Designing a minibinder for a Bacillaceae zinc ribbon domain-containing protein

How does a small protein grip a helix whose surface is both greasy and charged? This site on a zinc ribbon domain-containing protein from Bacillaceae mixes leucines and isoleucines with glutamates, arginines and a lysine. Covering hydrocarbon is generally favorable, whereas taking water away from a charge has a cost, and a partner must cope with both at once. Ours is a 76-residue minibinder that faces the site with two helices and the loop between them. All structures and binding outcomes here are computed, not measured.

Target sequence: MNLEQRIIELEQRIAELEKKATAETAVPKVNLNGCTNCGRAWHENLAFCGVCGNRLIPVSELKKFYPNRNFTLSHRS

Starting binder: SPMMRAIHAMKDANLDLLAELISAIEARPRDNPRNVRNAYRALRRSRRFFEDPMPPMRDMMRLHRDLRRMIREARQ

This is the structural model for those sequences.
């Protein structure tokens, strides 16, 4: 058994895991505000959700309390 | 020699546990970034031992204990 080949294979598997984890937890470069009611995210210049009307909170703050919750970027109309 | 065989056996054992740790992380529907970072650090420790023809057995045994702990945590 070649130990170097085993290490290379394991490095590849970890690299895939790290890529997946980074994509799942990435915060968009643009500051976003999120709605806890419908799960939508909006650009920072909106105070209320354009769909449900609830008050928006910065996604960076929401991630502190809901680290596993994903917010879907919405487009301004 | 007996010492060289023991070193190779410990390197193999640690790689077996590292593979088991990675498999446990892969099996979860959601990644825990801490578990991935721990696996990455453990792999780097294993690579340093692989590159050393006479790695300290005590340090390899410590890595072995750490890997067993990480596997338990990844499966919880």
């Amino acid at each position: 058994m070649n130990l170097e080949q085993r290490i290379i294979e394991l490095e590849q598997r970890i690299a895939e895991l790290e890529k997946k984890a980074t994509a799942e937890t990435a915060v968009p470069k643009v500051n976003l505000n999120g709605c806890t009611n419908c799960g939508r995210a909006w650009h920072e210049n909106l105070a209320f959700c354009g769909v449900c009307g609830n008050r928006l909170i910065p996604v960076s703050e929401l991630k502190k309390f809901y680290p596993n919750r994903n917010f879907t970027l919405s487009h301004r109309s | 020699s007996p010492m060289m065989r023991a070193i190779h056996a410990m390197k193999d054992a640690n790689l077996d546990l590292l593979a088991e740790l990675i498999s446990a992380i892969e099996a979860r529907p959601r990644d825990n970034p801490r578990n991935v970072r721990n696996a990455y650090r453990a792999l780097r420790r294993s690579r340093r031992f692989f590159e050393d023809p006479m790695p300290p057995m005590r340090d390899m045994m410590r890595l072995h204990r750490d890997l067993r702990r990480m596997i338990r945590e990844a499966r919880q």

Edits are always in the binder. Each mutant is made from and compared with the reference, the best design so far, which at first is the starting binder.

1. Suppose Asp31Pro were present. Would the design be predicted to bind more poorly? Result: No, better. In the binder's loop, Asp31 holds a negative charge near target Glu24, whereas proline is neutral and rests against target Lys20 and Ala21. Relief of repulsion and the added packing probably both help. This mutant becomes the reference.

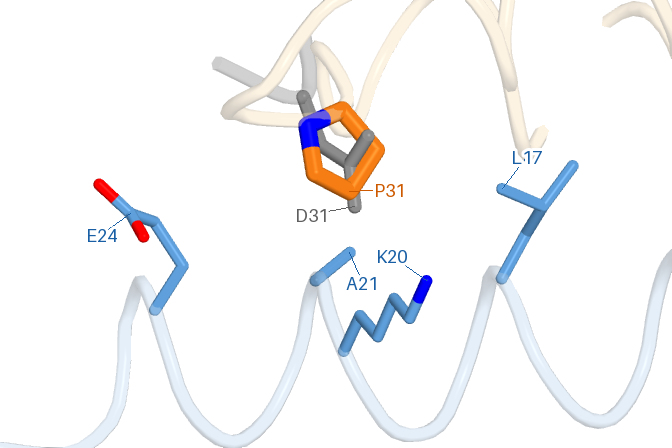
Asp31Pro, with the old side chain in gray, the new one in orange, and target Leu17, Lys20, Ala21 and Glu24 in blue. In every panel, a dashed line is a polar contact in that particular model; the text follows the consensus of the predictions, so the two can differ.

2. Briefly: what does Pro31Val do to predicted binding? Result: It improves it. Valine keeps the contacts with target Lys20 and Ala21 and adds a backbone hydrogen bond to target Glu24. Proline has no backbone NH to donate, which may explain valine's advantage. Binder Ala39 also comes to lie against target Ile14. Val31 is carried forward.

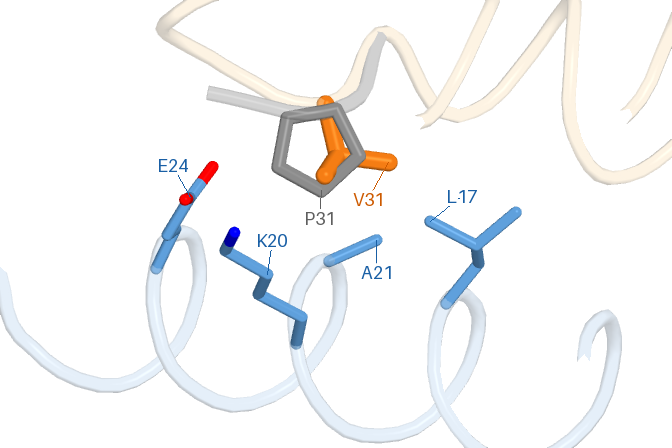
Pro31Val beside target Leu17, Lys20, Ala21 and Glu24.

3. Does Leu43Val make the modelled binder stickier? Result: No, about equally sticky. On the second helix, leucine reaches target Glu11 and Ile14, while the shorter valine reaches only the glutamate. Binder Ala39 also loses target Ile14, but binder Arg47 gains a salt bridge to target Glu4 and contact with target Ile7. These changes may cancel, and the reference stands.

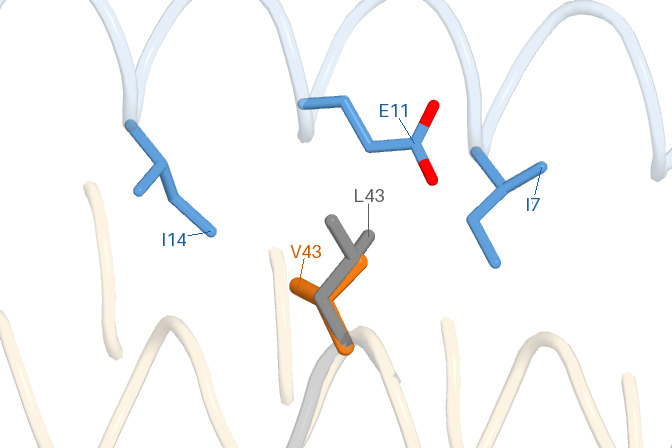
Leu43Val with target Ile7, Glu11 and Ile14, the old binder overlaid on the new pose.

4. Suppose we introduce Asp12Trp + Leu43Ala. Would predicted binding suffer? Result: No, it improves. On the first helix, Asp12 touches target Leu3 and pairs with target Arg6. Tryptophan gives up that salt bridge and spreads across target Asn2, Leu3 and Arg6, while binder Asp16 also loses its bridge to the arginine. Ala43 leaves target Glu11 and only grazes target Ile14, and binder Leu15 and Ala19 now meet target Leu10. The broad ring may bury more surface, and the small alanine may let the helices settle closer, but we cannot divide the credit. Both edits enter the reference.

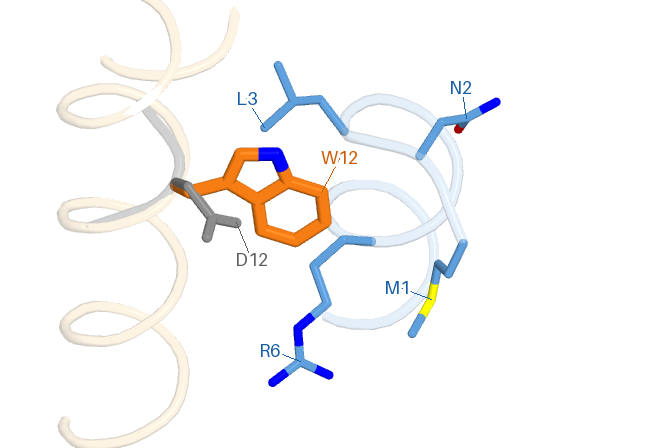
Asp12Trp with target Met1, Asn2, Leu3 and Arg6, the old binder overlaid on the new pose.

5. Briefly: Ser23Asn and computed binding? Result: Essentially no effect. Either small polar side chain on the first helix forms a hydrogen bond with target Arg13, so they appear to do the same job. Ser23 stays.

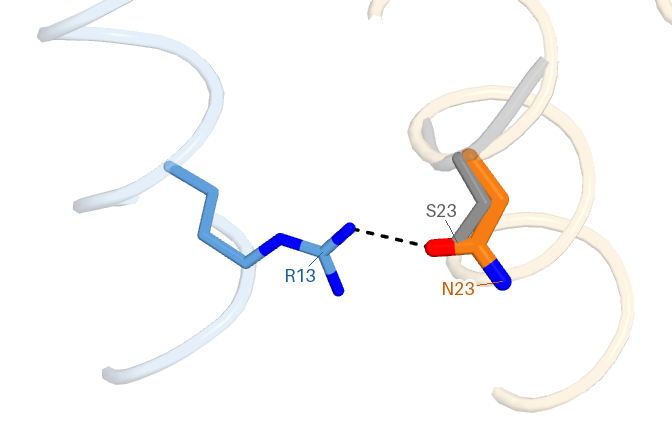
Ser23Asn beside target Arg13.

6. Is Leu15Ile expected to make the binder stickier? Result: No, about as sticky as before. On the first helix, both isomers contact target Leu3, Arg6 and Ile7. Isoleucine misses target Leu10, and binder His8 slips off target Leu3, but the remaining nonpolar cover seems sufficient. The reference keeps Leu15.

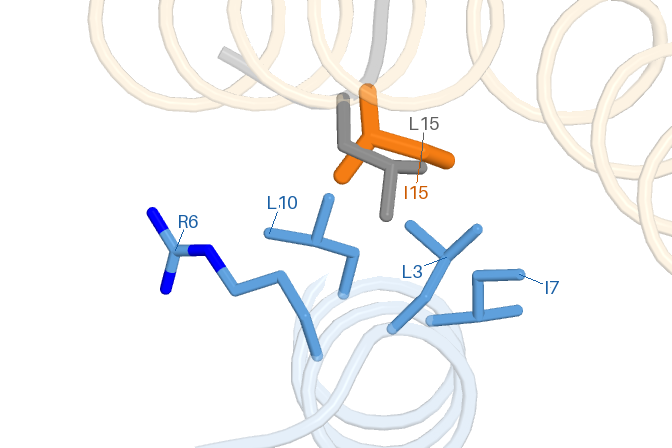
Leu15Ile among target Leu3, Arg6, Ile7 and Leu10.

7. Suppose the loop carried Arg30His + Val31Asn + Asn32Thr. Would we have a poorer predicted binder? Result: Yes, a poorer one. Val31 lies against target Lys20, Ala21 and Glu24, with its backbone bonded to the last, whereas Asn31 merely brushes target Leu17. Binder position 30 loses a faint touch on target Glu24, and position 32 has no lasting contact either way. The loss at 31 is the likeliest cause, though it is not isolated. None of these edits is kept.

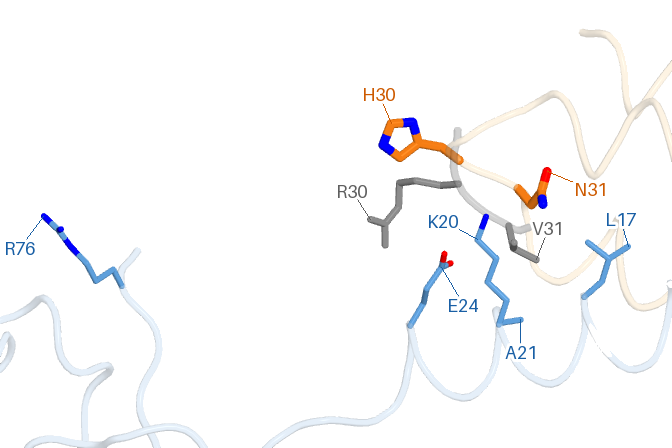
Val31Asn and Arg30His, with target residues including Leu17, Lys20, Ala21 and Glu24.

8. In brief, how does Phe50Tyr affect predicted binding? Result: Hardly at all. Both rings, on the second helix, cover target Leu3 and Ile7. Tyrosine also reaches target Glu4, without evident benefit. The reference is unchanged.

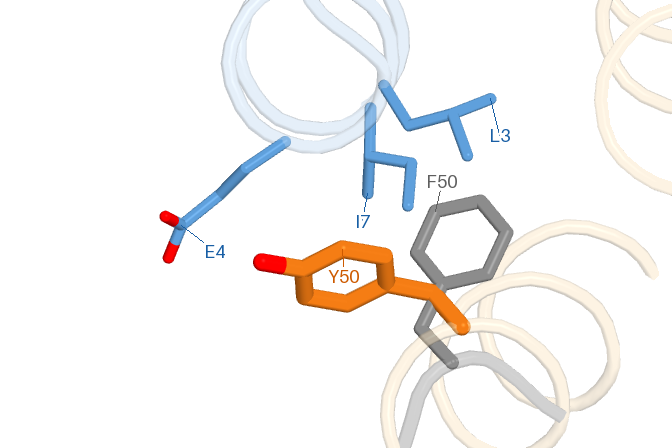
Phe50Tyr beside target Leu3, Glu4 and Ile7.

9. Does Leu15Tyr + Ile22Phe + Ile25Thr make the modelled binder stickier? Result: No, far less sticky. In the reference, these first-helix residues follow the target's greasy stripe: Leu15 covers target Leu3, Arg6, Ile7 and Leu10, Ile22 covers target Leu10, Arg13 and Ile14, and Ile25 meets target Leu17. The mutant cannot be placed reliably, so its contacts are unknown. Plausibly the two rings crowd the interface while threonine removes nonpolar surface. The edits are dropped.

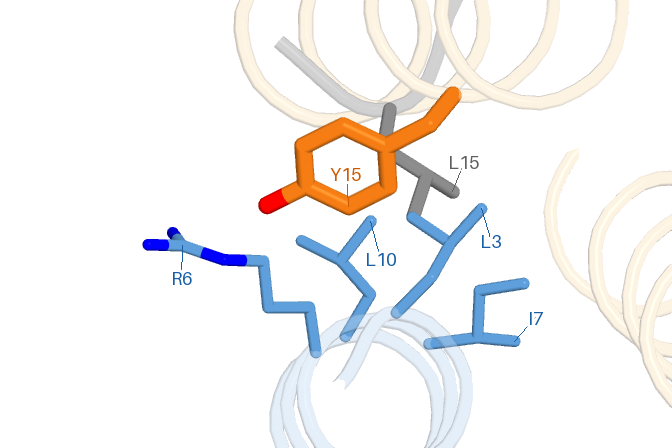
Leu15Tyr with target Leu3, Arg6, Ile7 and Leu10.

10. Suppose Val31Asp + Ser46Leu were present. Would computed binding be poorer? Result: Yes, poorer. Aspartate still touches target Lys20, but replaces the backbone hydrogen bond to target Glu24 with a like-charge encounter. On the second helix, Leu46 leans on target Ile7, which serine scarcely reaches, while binder Leu15 loses target Leu10. Mutants 1 and 2 point to aspartate as the likely liability, leaving the worth of Leu46 open. Neither edit is kept.

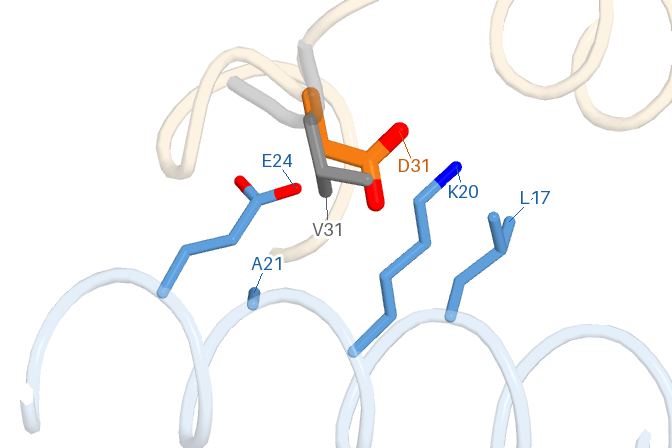
Val31Asp beside target Leu17, Lys20, Ala21 and Glu24.

11. Briefly: Leu15Val + Leu18Val + Val36Glu and predicted binding? Result: They impair it severely. In the reference, both binder leucines contact target Leu10, and Val36 on the second helix sits against target Leu17 and Glu18. No trustworthy arrangement emerges for the mutant. Shortening the leucines could leave gaps, and the new glutamate could repel target Glu18, but these are inferences from the old contacts. The reference stands.

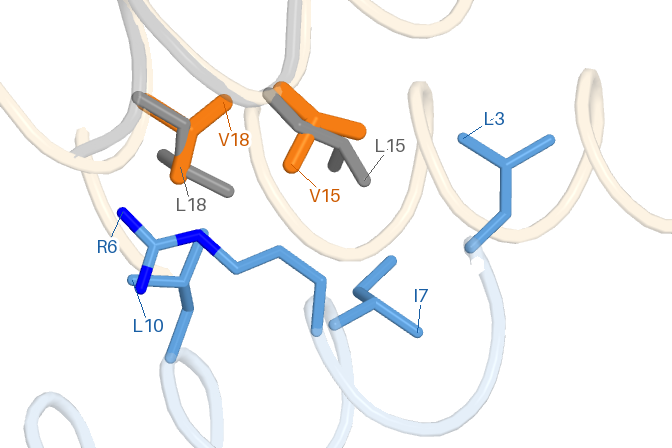
Leu15Val and Leu18Val with target Leu3, Arg6, Ile7 and Leu10, the mutant overlaid on the reference pose.

12. Is Glu26Tyr + Ala39Trp predicted to make the binder stickier? Result: No, less sticky. On the first helix, Tyr26 forfeits glutamate's salt bridge to target Arg13, keeps target Leu17 and adds target Ile14 and Glu18. On the second, Trp39 touches target Leu10 and Glu11 as well as alanine's partner, Ile14. The binder shifts, however: its Leu15 and Leu18 leave target Leu10, and its His8 leaves target Leu3. The large rings seem to gain contacts at the expense of the existing fit. Both are discarded.

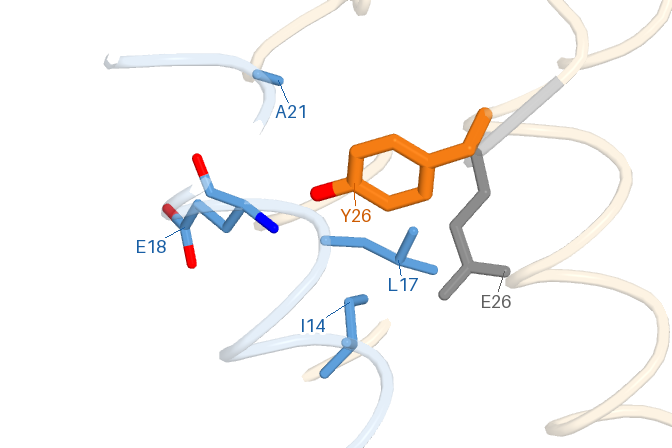
Glu26Tyr with target Ile14, Leu17, Glu18 and Ala21, the old binder overlaid on the new pose.

13. Suppose we make Ile22Gln + Val36Ile. Would the design be a poorer predicted binder? Result: Yes, much poorer. Gln22 retains target Leu10, Arg13 and Ile14, adds target Leu17, and hydrogen bonds to the backbone of target Leu10. Ile36 keeps valine's partners. Meanwhile binder Ala19 loses target Leu10, and binder Ile25 loses target Leu17. The contacts alone do not explain so large a drop. Burying a polar amide may cost more than its hydrogen bond repays, although crowding by Ile36 remains possible. We keep the reference.

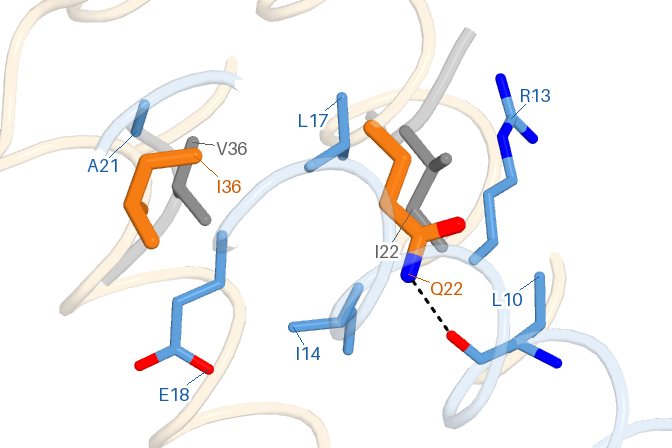
Ile22Gln and Val36Ile with target Leu10, Arg13, Ile14, Leu17, Glu18 and Ala21.

14. In brief, what does Trp12Glu + Ala19Arg + Tyr40Arg do to computed binding? Result: It leaves it about the same. Of tryptophan's partners, Glu12 keeps only target Leu3. Arg19 still touches target Leu10 but brings positive charge near target Arg6. On the second helix, Tyr40 only skims target Ile14 and Glu18, whereas Arg40 lies on the first and forms a salt bridge with the second. Binder Asp16 regains its bridge to target Arg6, and binder Leu15 loses target Leu10. Gains may be masking losses here. No edit is carried forward.

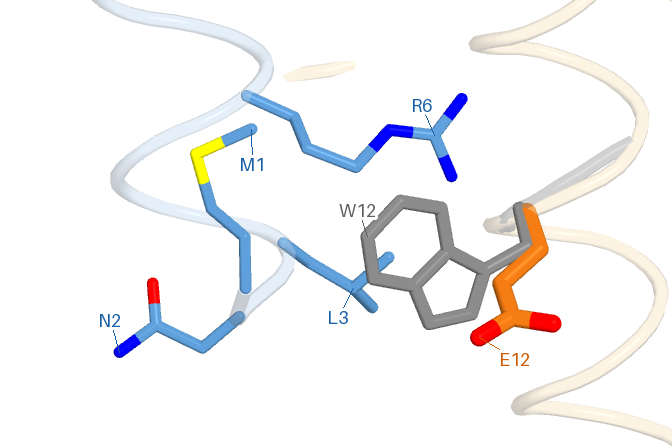
Trp12Glu beside target Met1, Asn2, Leu3 and Arg6.

15. Does His8Arg + Tyr40Arg + Phe50Ile make the modelled binder stickier? Result: Yes, stickier. Arg40 again rests on target Ile14 and pairs with target Glu18, a natural match for a hydrocarbon stem with a positive tip. Ile50 preserves the ring's contacts with target Leu3 and Ile7, while Arg8 on the first helix touches target Leu3 less than histidine does. Arg40 offers the clearest explanation, but no mutant tests it alone. All three edits join the reference.

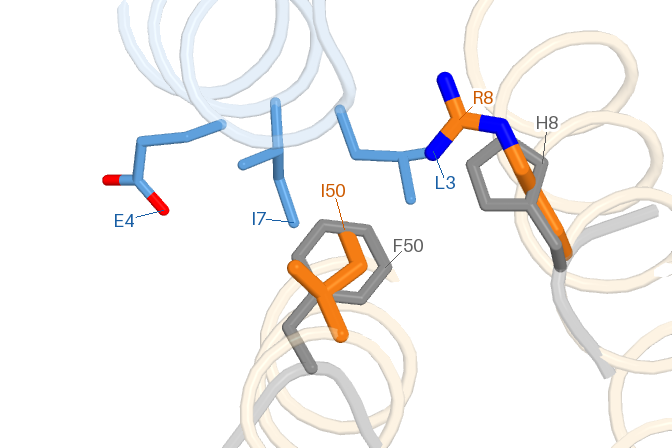
Phe50Ile and His8Arg with target Leu3, Glu4 and Ile7.

16. Suppose Arg40His were present. Would predicted binding be poorer? Result: No, about as good as before. Histidine gives up target Ile14 and replaces the salt bridge to target Glu18 with a hydrogen bond. A polar link to that glutamate may therefore be enough. Arg40 stays.

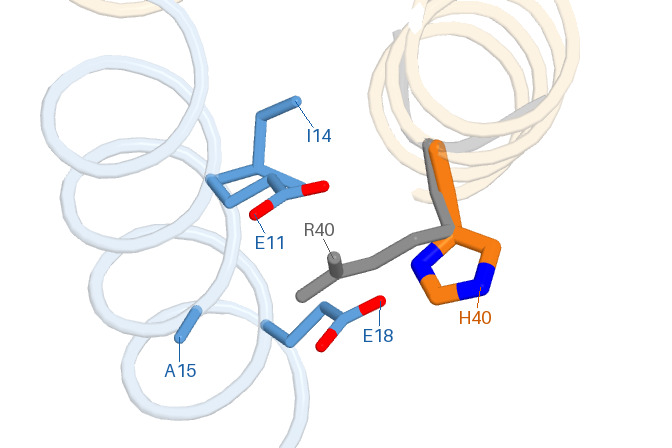
Arg40His beside target Glu11, Ile14, Ala15 and Glu18.

The best design is mutant 15, which differs from the start by His8Arg + Asp12Trp + Asp31Val + Tyr40Arg + Leu43Ala + Phe50Ile. It is predicted to bind far better than the starting binder, and its interface is modelled with confidence.

Final binder: SPMMRAIRAMKWANLDLLAELISAIEARPRVNPRNVRNARRAARRSRRFIEDPMPPMRDMMRLHRDLRRMIREARQ

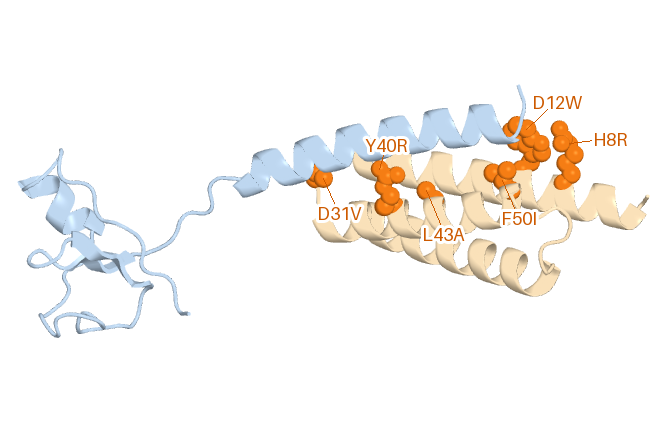
The whole final complex, with the target in pale blue, the binder in pale orange, and side chains that differ from the start as orange spheres.

What, then, does this target want? The predictions favor aliphatic cover for its stripe of Leu3, Ile7, Leu10, Ile14 and Leu17, supplied by binder Leu15, Leu18, Ile22, Ile25 and Val36. Binder position 50 accepts a ring or isoleucine, and position 43 can be small. At one end, binder Trp12 covers the target's first residues, though its separate contribution is unresolved. At the other, the predictions favor valine at binder position 31, with a nonpolar side chain and a backbone able to bond to target Glu24.

Along the edges, the favored design supplies polar partners: binder Ser23 and Glu26 for target Arg13, binder Arg47 for target Glu4 and Glu11, and binder Arg40, or about equally histidine, for target Glu18. The predictions argue against aspartate beside target Glu24. Less certainly, because those edits come in groups, they also argue against crowding the middle of the interface with rings, shortening its leucines, or placing polar groups on the greasy stripe.